# Side-chain swaps in an antibody Fv against a VapC toxin

The target is a type II toxin-antitoxin system VapC family toxin from Leptospiraceae.

Target sequence: MRTILLDTQIILWFLLEDPKLPPIIKELCKEDQVRLLFHQVSLWEIQIKYDLGKLPLPEMPGYFLVNACIQSGLEKSVMQDEAIFFLTRLPNIHRDPFDRLLLSHAMINGWEFATTDEILKKYPVRILENIKT

Starting Fv, numbered sequentially along each chain: VH: QVQLVQSGAEVKKPGASVKVSCKAFGYIFTRHQIHWVRQAPGQGLEWVGWININTGETNYAQKFQGRVTMTRDTSISTAYMELSRLRSDDTAVYYCARLLLLAKAFDIWGQGTMVTVSS VL: DIQMTQSPSSVSASVGDRVTIACRASESIGRVLNWYQQRPGKAPQLLIYAAANLYSGVPSRFSGSGSGTDFTLTINSLQPEDFATYYCQQTYRYPYTFGGGTKLEIK

Predicted structure:
Amino acid sequence: MRTILLDTQIILWFLLEDPKLPPIIKELCKEDQVRLLFHQVSLWEIQIKYDLGKLPLPEMPGYFLVNACIQSGLEKSVMQDEAIFFLTRLPNIHRDPFDRLLLSHAMINGWEFATTDEILKKYPVRILENIKT
Amino acid sequence: QVQLVQSGAEVKKPGASVKVSCKAFGYIFTRHQIHWVRQAPGQGLEWVGWININTGETNYAQKFQGRVTMTRDTSISTAYMELSRLRSDDTAVYYCARLLLLAKAFDIWGQGTMVTVSS
Amino acid sequence: DIQMTQSPSSVSASVGDRVTIACRASESIGRVLNWYQQRPGKAPQLLIYAAANLYSGVPSRFSGSGSGTDFTLTINSLQPEDFATYYCQQTYRYPYTFGGGTKLEIK
């Protein structure tokens, strides 16, 4: 059983069928032994971007987004206190609090992390292999 | 390639039924909705209804309630629309379309199936 | 049911022209408005969703605007392949409904 946490951008590309979505993600979502996770932190980030007018969605994310994720075969994951506390042990590579919380959750749970962001790949996390367009 | 491929044209008499198929390729069929839209010759687009492929739940426009049945066979990635008690004003091209849920828009359409109802 | 009214019903234009097509909803639909292009004998193709978001692969000469009840599709610098019929659609509430269409013809 592989458990893979998706970064926020990958979630959006997945749900919008964006051609920027790495093909490996489409392959993995067909696998019975693979869990693809969306995190509560990404819901929070998406809500903020929507409220700022920076995210092109037809309606407020809320349960519209949660239902889209679940119907698409993604599994919800929630905030863990230990991941918050683990933030102090992350290297200071960048400052995005949403990315750092996602990375912290992936690290404490031993999950693979799916991202195309080269900055995030510098963290000591299990990066999903072959994640290219 | 993601695509929807529909069954061929049908000619029917009034009072008959027609069943149009829509086969999906290149994506996970069970994780989407299929909507049906029709277009009478020289006319605009009219929404018929939808089916949630995973659950089998359906929703039909009131105009078609009682005459339309939407089903699917997940083993062959195929959706169906059956329209009964056909009338001449049911003559139209019938399209299946995939709802892109987060966009609330139809991103992939089948090529259409002409259904002609004539005596 | 939410009625969608398009205007004009047809327009004649030349390659290179700018064309604007209007769509009005009978009640507020927020931004839940899509635009489709249909070439003769073909299925519709998605151009714009959520009023203003360009669907992937659609040329940047297409744009959409509006919210509430009044929406606009604009095509800048028309190309030969743009001569088609354009439909707006609301997906705010069932039944989903389309505008009557705007046929764009070559002058």

Every structure and binding outcome here is a computed prediction, not a measurement.

## Heavy-chain L100F/L101I

In CDR-H3, Leu100 rests on target Leu16 and Glu17, and Leu101 on target Ala68 and Gln71. Does this mutant at least match the starting design?

Result: No, its predicted binding falls far short. No reliable pose emerges. The bulkier ring or the altered branching may fit poorly.

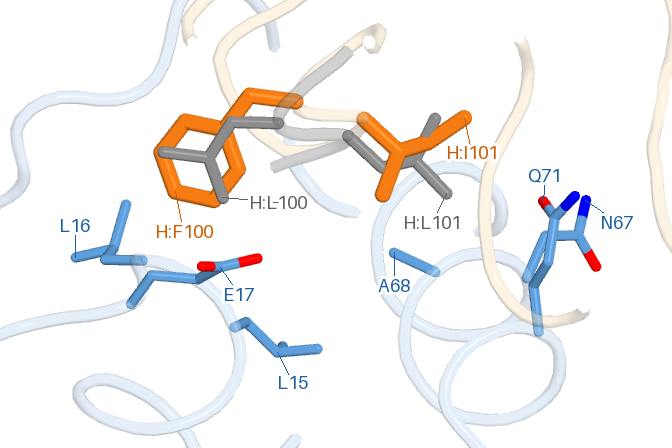
Heavy-chain L100F/L101I near target Leu16, Glu17, Ala68 and Gln71, with old side chains gray, new ones orange and target residues blue. Dashes in these pictures mark polar contacts in a single prediction; the text counts only contacts that most of the models share.

## Heavy-chain I28F/light-chain S56T

Heavy-chain Ile28 (CDR-H1) touches target Cys29 and Lys30, while light-chain Ser56 (CDR-L2) touches target Pro19. Is binding gained or reduced?

Result: Neither; predicted binding is about the same, and the starting design stays. Both new residues keep those contacts, and Phe28 also reaches target Lys26, without evident benefit.

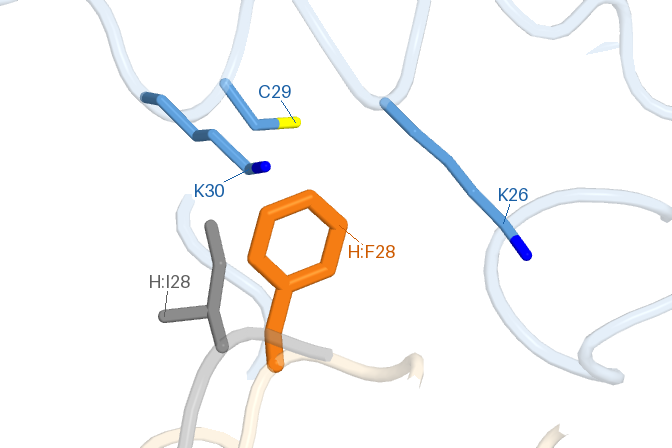
Heavy-chain I28F beside target Lys26, Cys29 and Lys30.

## Heavy-chain R31W/L101W

Arg31 (CDR-H1) hydrogen-bonds to the target backbone at Cys29 and Ser72 and lies against Ser72 and Gly73. Heavy-chain Leu101 touches target Ala68 and Gln71. Do tryptophans improve complementarity?

Result: No, predicted binding worsens greatly. The complex cannot be modelled confidently, perhaps because one or both rings are too large.

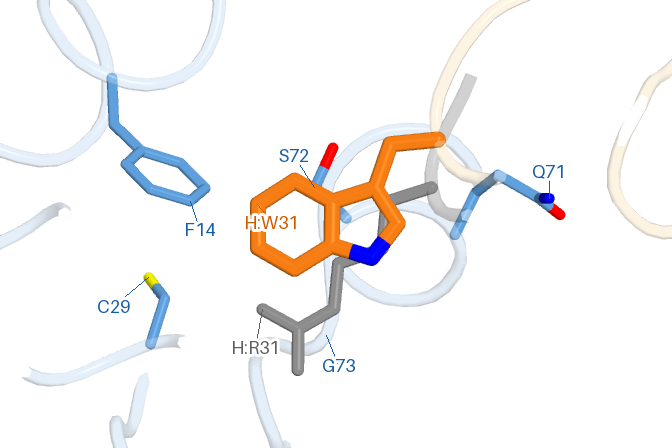
Heavy-chain R31W near target Cys29, Ser72 and Gly73.

## Light-chain G30E/N53V

Gly30 (CDR-L1) has no stable target contact. Asn53 (CDR-L2) touches target Pro56 and hydrogen-bonds to its backbone. True or false: this mutant and the starting design bind about equally?

Result: False; the mutant is predicted to bind better and becomes the best design so far. Val53 loses the hydrogen bond but stays on target Pro56, while Glu30 makes no lasting contact. Valine may suit the nonpolar proline ring, though this mutant cannot separate the swaps.

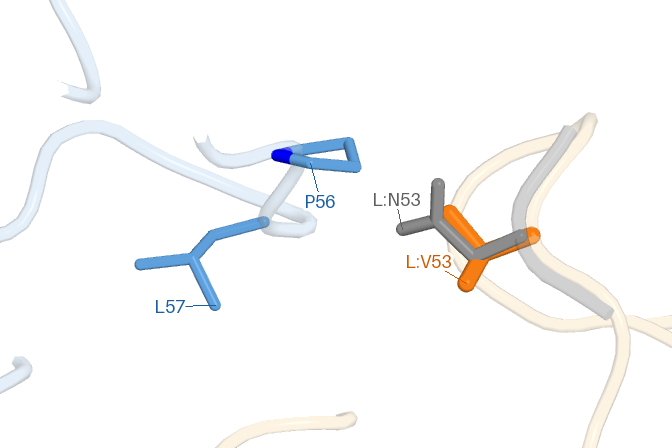
Light-chain N53V beside target Pro56 and Leu57.

## Light-chain Y92E

Tyr92 (CDR-L3) makes no consistent target contact. Is the mutant tighter or looser than the best design so far?

Result: Neither; predicted affinity is similar, and the swap is dropped. Glu92 also stays off the target. Light-chain Arg31 loses its hydrogen bond to the target Leu57 backbone, apparently at little cost.

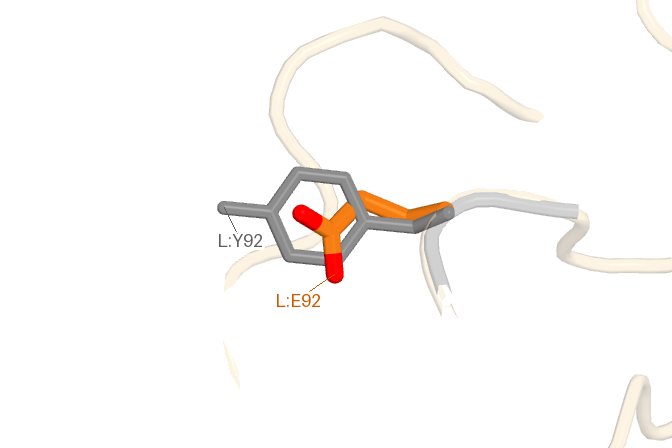
Light-chain Y92E, with no target residue near enough to draw.

## Heavy-chain D107N/light-chain A52S

Heavy-chain Asp107 (CDR-H3) grazes target Glu17, and light-chain Ala52 (CDR-L2) has no stable contact. Is this mutant at least as good as the best design so far?

Result: Yes, it is predicted to be better, and both swaps carry forward. Asn107 hydrogen-bonds to target Glu17, while Ser52 stays unengaged. Heavy-chain Leu102 gains target Leu65, and heavy-chain Arg98 loses its packing against Glu17 but keeps their salt bridge. Relief of charge repulsion is plausible, though neither swap is tested alone.

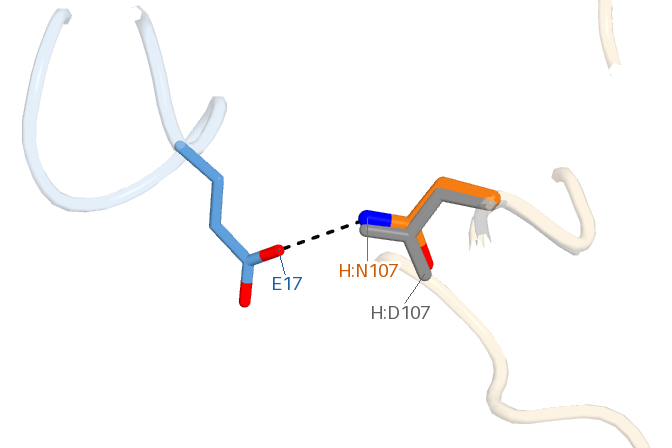
Heavy-chain D107N beside target Glu17.

## Heavy-chain L102H/light-chain Y49H

Heavy-chain Leu102 (CDR-H3) nestles among target Leu15, Leu16, Leu57, Phe64 and Leu65. Light-chain framework Tyr49 also touches Leu16. Is binding gained or reduced?

Result: Predicted binding is sharply reduced. No trustworthy pose remains. Polar histidine probably suits this hydrophobic patch poorly, at either or both positions.

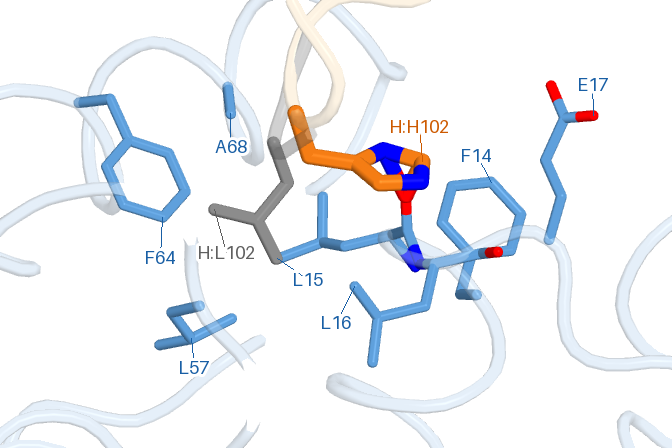
Heavy-chain L102H among target Leu15, Leu16, Leu57 and Phe64.

## Heavy-chain K104N

Lys104 (CDR-H3) lies along target Pro58, Glu59 and Phe64, forming a salt bridge with Glu59. Does asparagine improve complementarity?

Result: No, modelled binding is far worse. Asn104 reaches only Pro58, suggesting that lysine's length, charge or both matter.

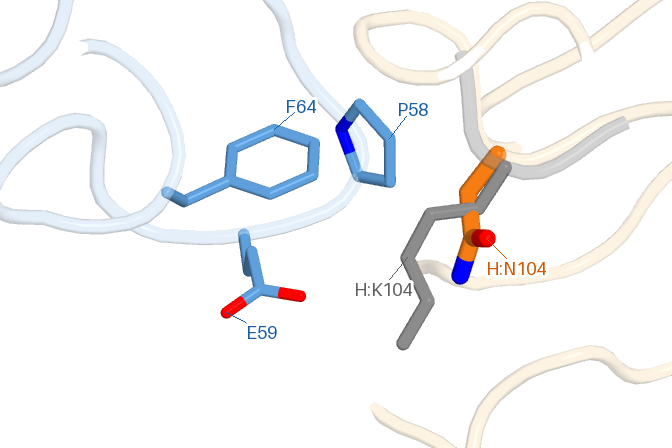
Heavy-chain K104N near target Pro58, Glu59 and Phe64.

## Heavy-chain R98L

Arg98 (CDR-H3) forms a salt bridge with target Glu17. True or false: this mutant binds about as well as the best design so far?

Result: False; it is predicted to bind worse. Leu98 makes no stable contact, so the missing charge pair is a likely cause. Heavy-chain Arg31 also loses its bond to target Cys29 and its packing against Ser72, and heavy-chain Leu102 leaves target Leu65.

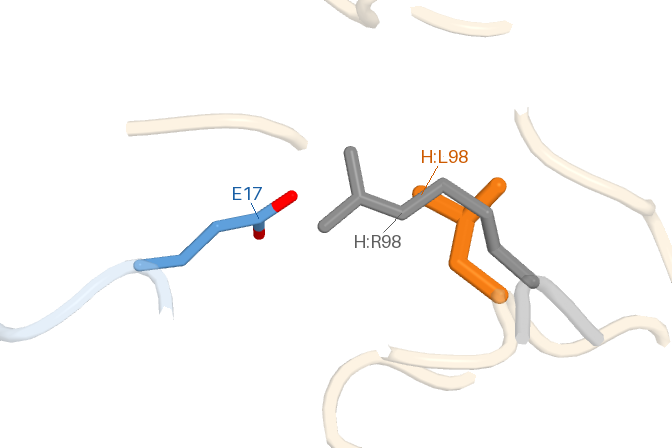
Heavy-chain R98L beside target Glu17.

## Heavy-chain I28D/K104S

Ile28 touches target Cys29 and Lys30, and Lys104 spans target Pro58, Glu59 and Phe64. Is this mutant tighter or looser than the best design so far?

Result: It is predicted to be much looser. Asp28 disengages, Ser104 keeps only Pro58, and heavy-chain Arg31 loses its hydrogen bonds to the target backbone. Judging by K104N, losing lysine could be enough, so aspartate's share is unclear.

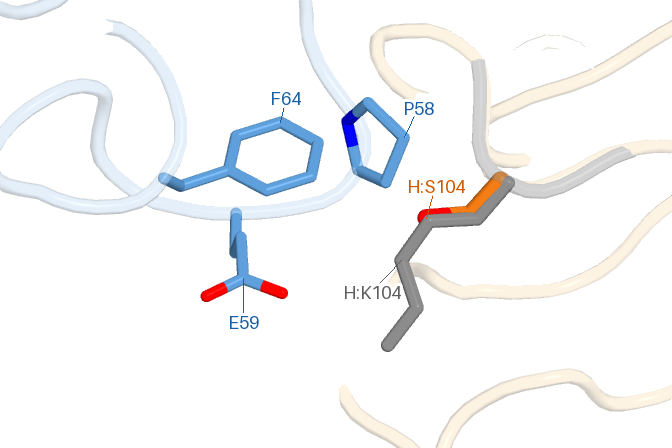
Heavy-chain K104S near target Pro58, Glu59 and Phe64.

## Light-chain V32A

Val32 (CDR-L1) leans on target Pro58. Does the alanine mutant at least equal the best design so far?

Result: Yes, it surpasses it in predicted binding and is kept. Ala32 still touches Pro58, and both it and light-chain Arg31 form backbone-to-backbone hydrogen bonds with that proline. Light-chain Glu30 now touches target Glu59 and bonds to the Met60 backbone. The heavy chain gives up Arg31's bond to target Ser72, Leu102's contact with target Leu65 and Lys104's packing against target Glu59. The smaller side chain may let CDR-L1 settle closer.

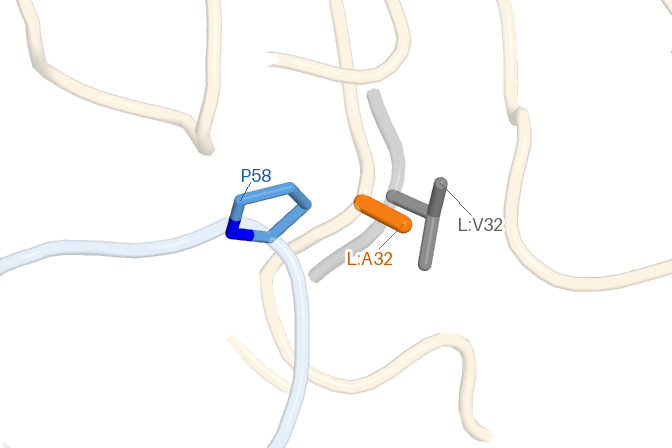
Light-chain V32A beside target Pro58.

## Light-chain V53L

Val53 sits against target Pro56. Is binding gained or reduced with leucine?

Result: Neither; computed binding is essentially unchanged, and valine stays. Leu53 keeps the contact, so either nonpolar side chain seems to serve.

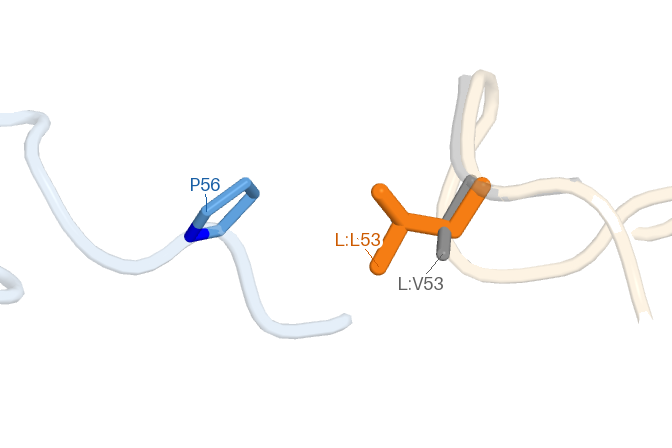
Light-chain V53L beside target Pro56.

## Light-chain E30G

Glu30 touches target Glu59 and bonds to the Met60 backbone. Does restoring glycine improve complementarity?

Result: No, predicted binding is about the same, and glutamate stays. Those contacts vanish, as do the backbone bonds to target Pro58, while heavy-chain Leu102 regains target Leu65. The lost bonds seem dispensable, and N53V looks the likelier source of the G30E/N53V gain.

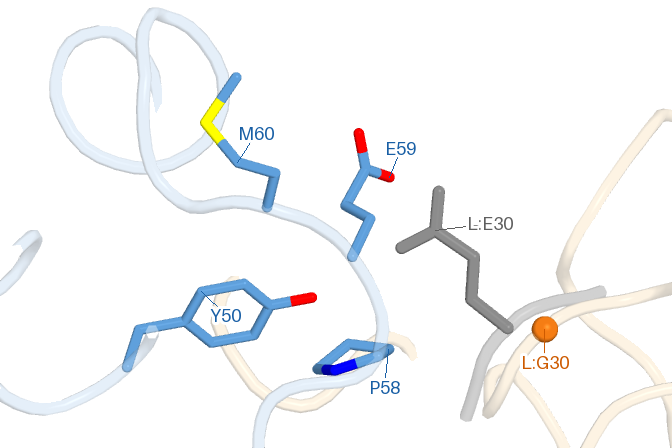
Light-chain E30G near target Pro58, Glu59 and Met60.

## Light-chain A50L

Ala50 (CDR-L2) fits against target Leu57 and Pro58. True or false: this mutant and the best design so far bind about equally?

Result: False; the mutant's predicted binding is far worse. Leu50 adds contact with target Pro56, but light-chain Glu30 disengages and light-chain Arg31 loses its bond to Pro58. The extra bulk may wedge the target loop away.

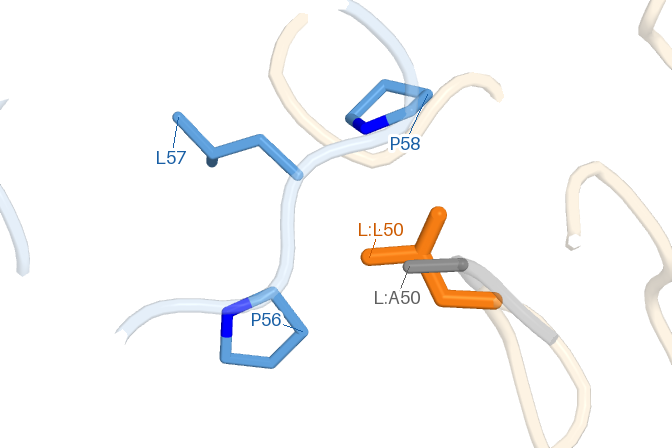
Light-chain A50L against target Pro56, Leu57 and Pro58.

## Light-chain I29L/A50D

Ile29 (CDR-L1) only brushes target Pro58, while Ala50 meets target Leu57 and Pro58. Is this mutant tighter or looser than the best design so far?

Result: Far looser, by prediction. Leu29 has no stable contact. Asp50 adds target Pro56 and a hydrogen bond to the Leu57 backbone, yet the same CDR-L1 contacts disappear as with A50L. Crowding at position 50 could explain both mutants, though charge or I29L may contribute here.

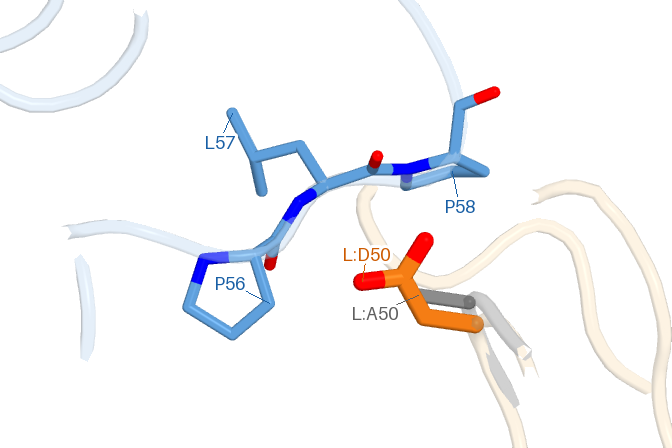
Light-chain A50D against target Pro56, Leu57 and Pro58.

## Light-chain S56A

Ser56 touches target Pro19. Does the alanine mutant keep up with the best design so far?

Result: Yes, it roughly matches it in predicted binding, but serine stays. Alanine holds the contact, as threonine does, so the hydroxyl seems unnecessary.

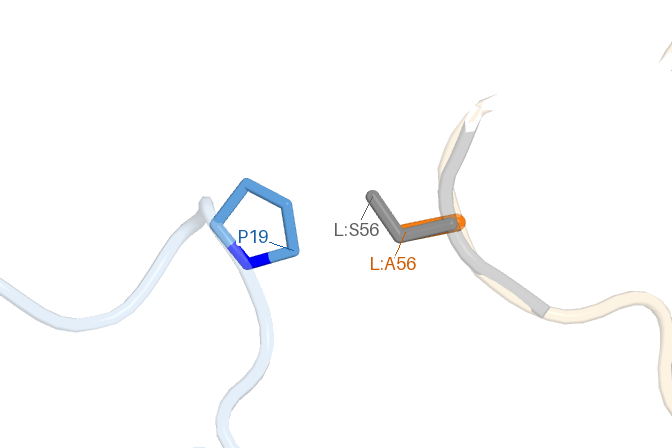
Light-chain S56A beside target Pro19.

## Light-chain R31L

Arg31 (CDR-L1) rests on target Pro58, and their backbones share a hydrogen bond. Is binding gained or reduced?

Result: Neither; expected binding is similar, and arginine stays. Leu31 only skims target Leu57 and Pro58. In the light chain, Glu30 disengages and Ala32 loses its backbone bond, while Ala50 gains target Pro56. The CDR-L1 hydrogen bonds again appear to add little.

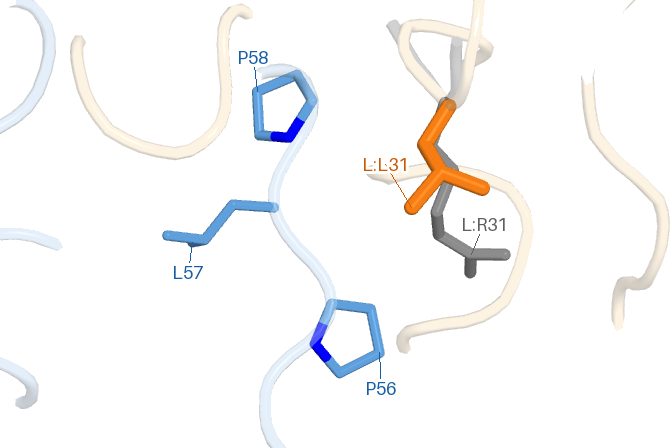
Light-chain R31L near target Pro56, Leu57 and Pro58.

## The final design

The best design overall combines heavy-chain D107N with light-chain G30E/V32A/A52S/N53V. It is predicted to bind far better than the start, and its interface is modelled with confidence.

Final sequence: VH: QVQLVQSGAEVKKPGASVKVSCKAFGYIFTRHQIHWVRQAPGQGLEWVGWININTGETNYAQKFQGRVTMTRDTSISTAYMELSRLRSDDTAVYYCARLLLLAKAFNIWGQGTMVTVSS VL: DIQMTQSPSSVSASVGDRVTIACRASESIERALNWYQQRPGKAPQLLIYAASVLYSGVPSRFSGSGSGTDFTLTINSLQPEDFATYYCQQTYRYPYTFGGGTKLEIK

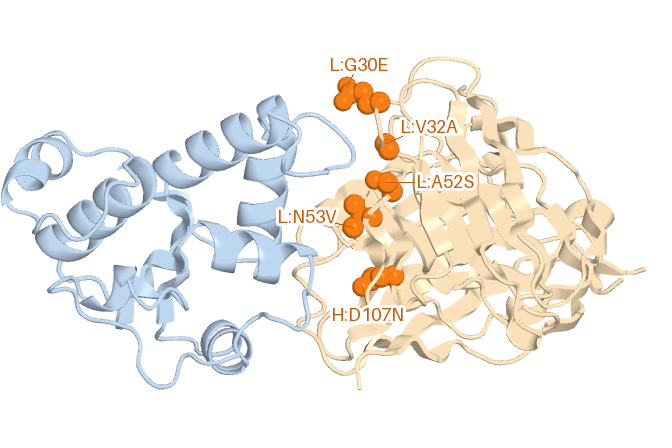
The final complex, with the target pale blue, the binder pale orange and side chains that differ from the start as orange spheres.

## What this target wants

The predictions favor an interface carried by heavy-chain CDR-H3, with leucines at 100, 101 and 102 covering the largely nonpolar surface around target Leu16, Phe64 and Ala68. Flanking acids call for complementary partners: heavy-chain Lys104 for target Glu59, and heavy-chain Arg98, probably helped by neutral Asn107, for target Glu17.

Against the target's Pro56 to Pro58 stretch, they favor small alanines at light-chain 32 and 50, and probably a nonpolar residue at 53. Light-chain 30, 31, 56 and 92 tolerate the swaps tried, and heavy-chain 28 accepts isoleucine or phenylalanine.

The predictions argue against removing either CDR-H3 positive charge or enlarging light-chain Ala50. Replacing the three leucines, or placing tryptophan at heavy-chain 31 or aspartate at heavy-chain 28, also looks risky, although that evidence comes only from paired swaps.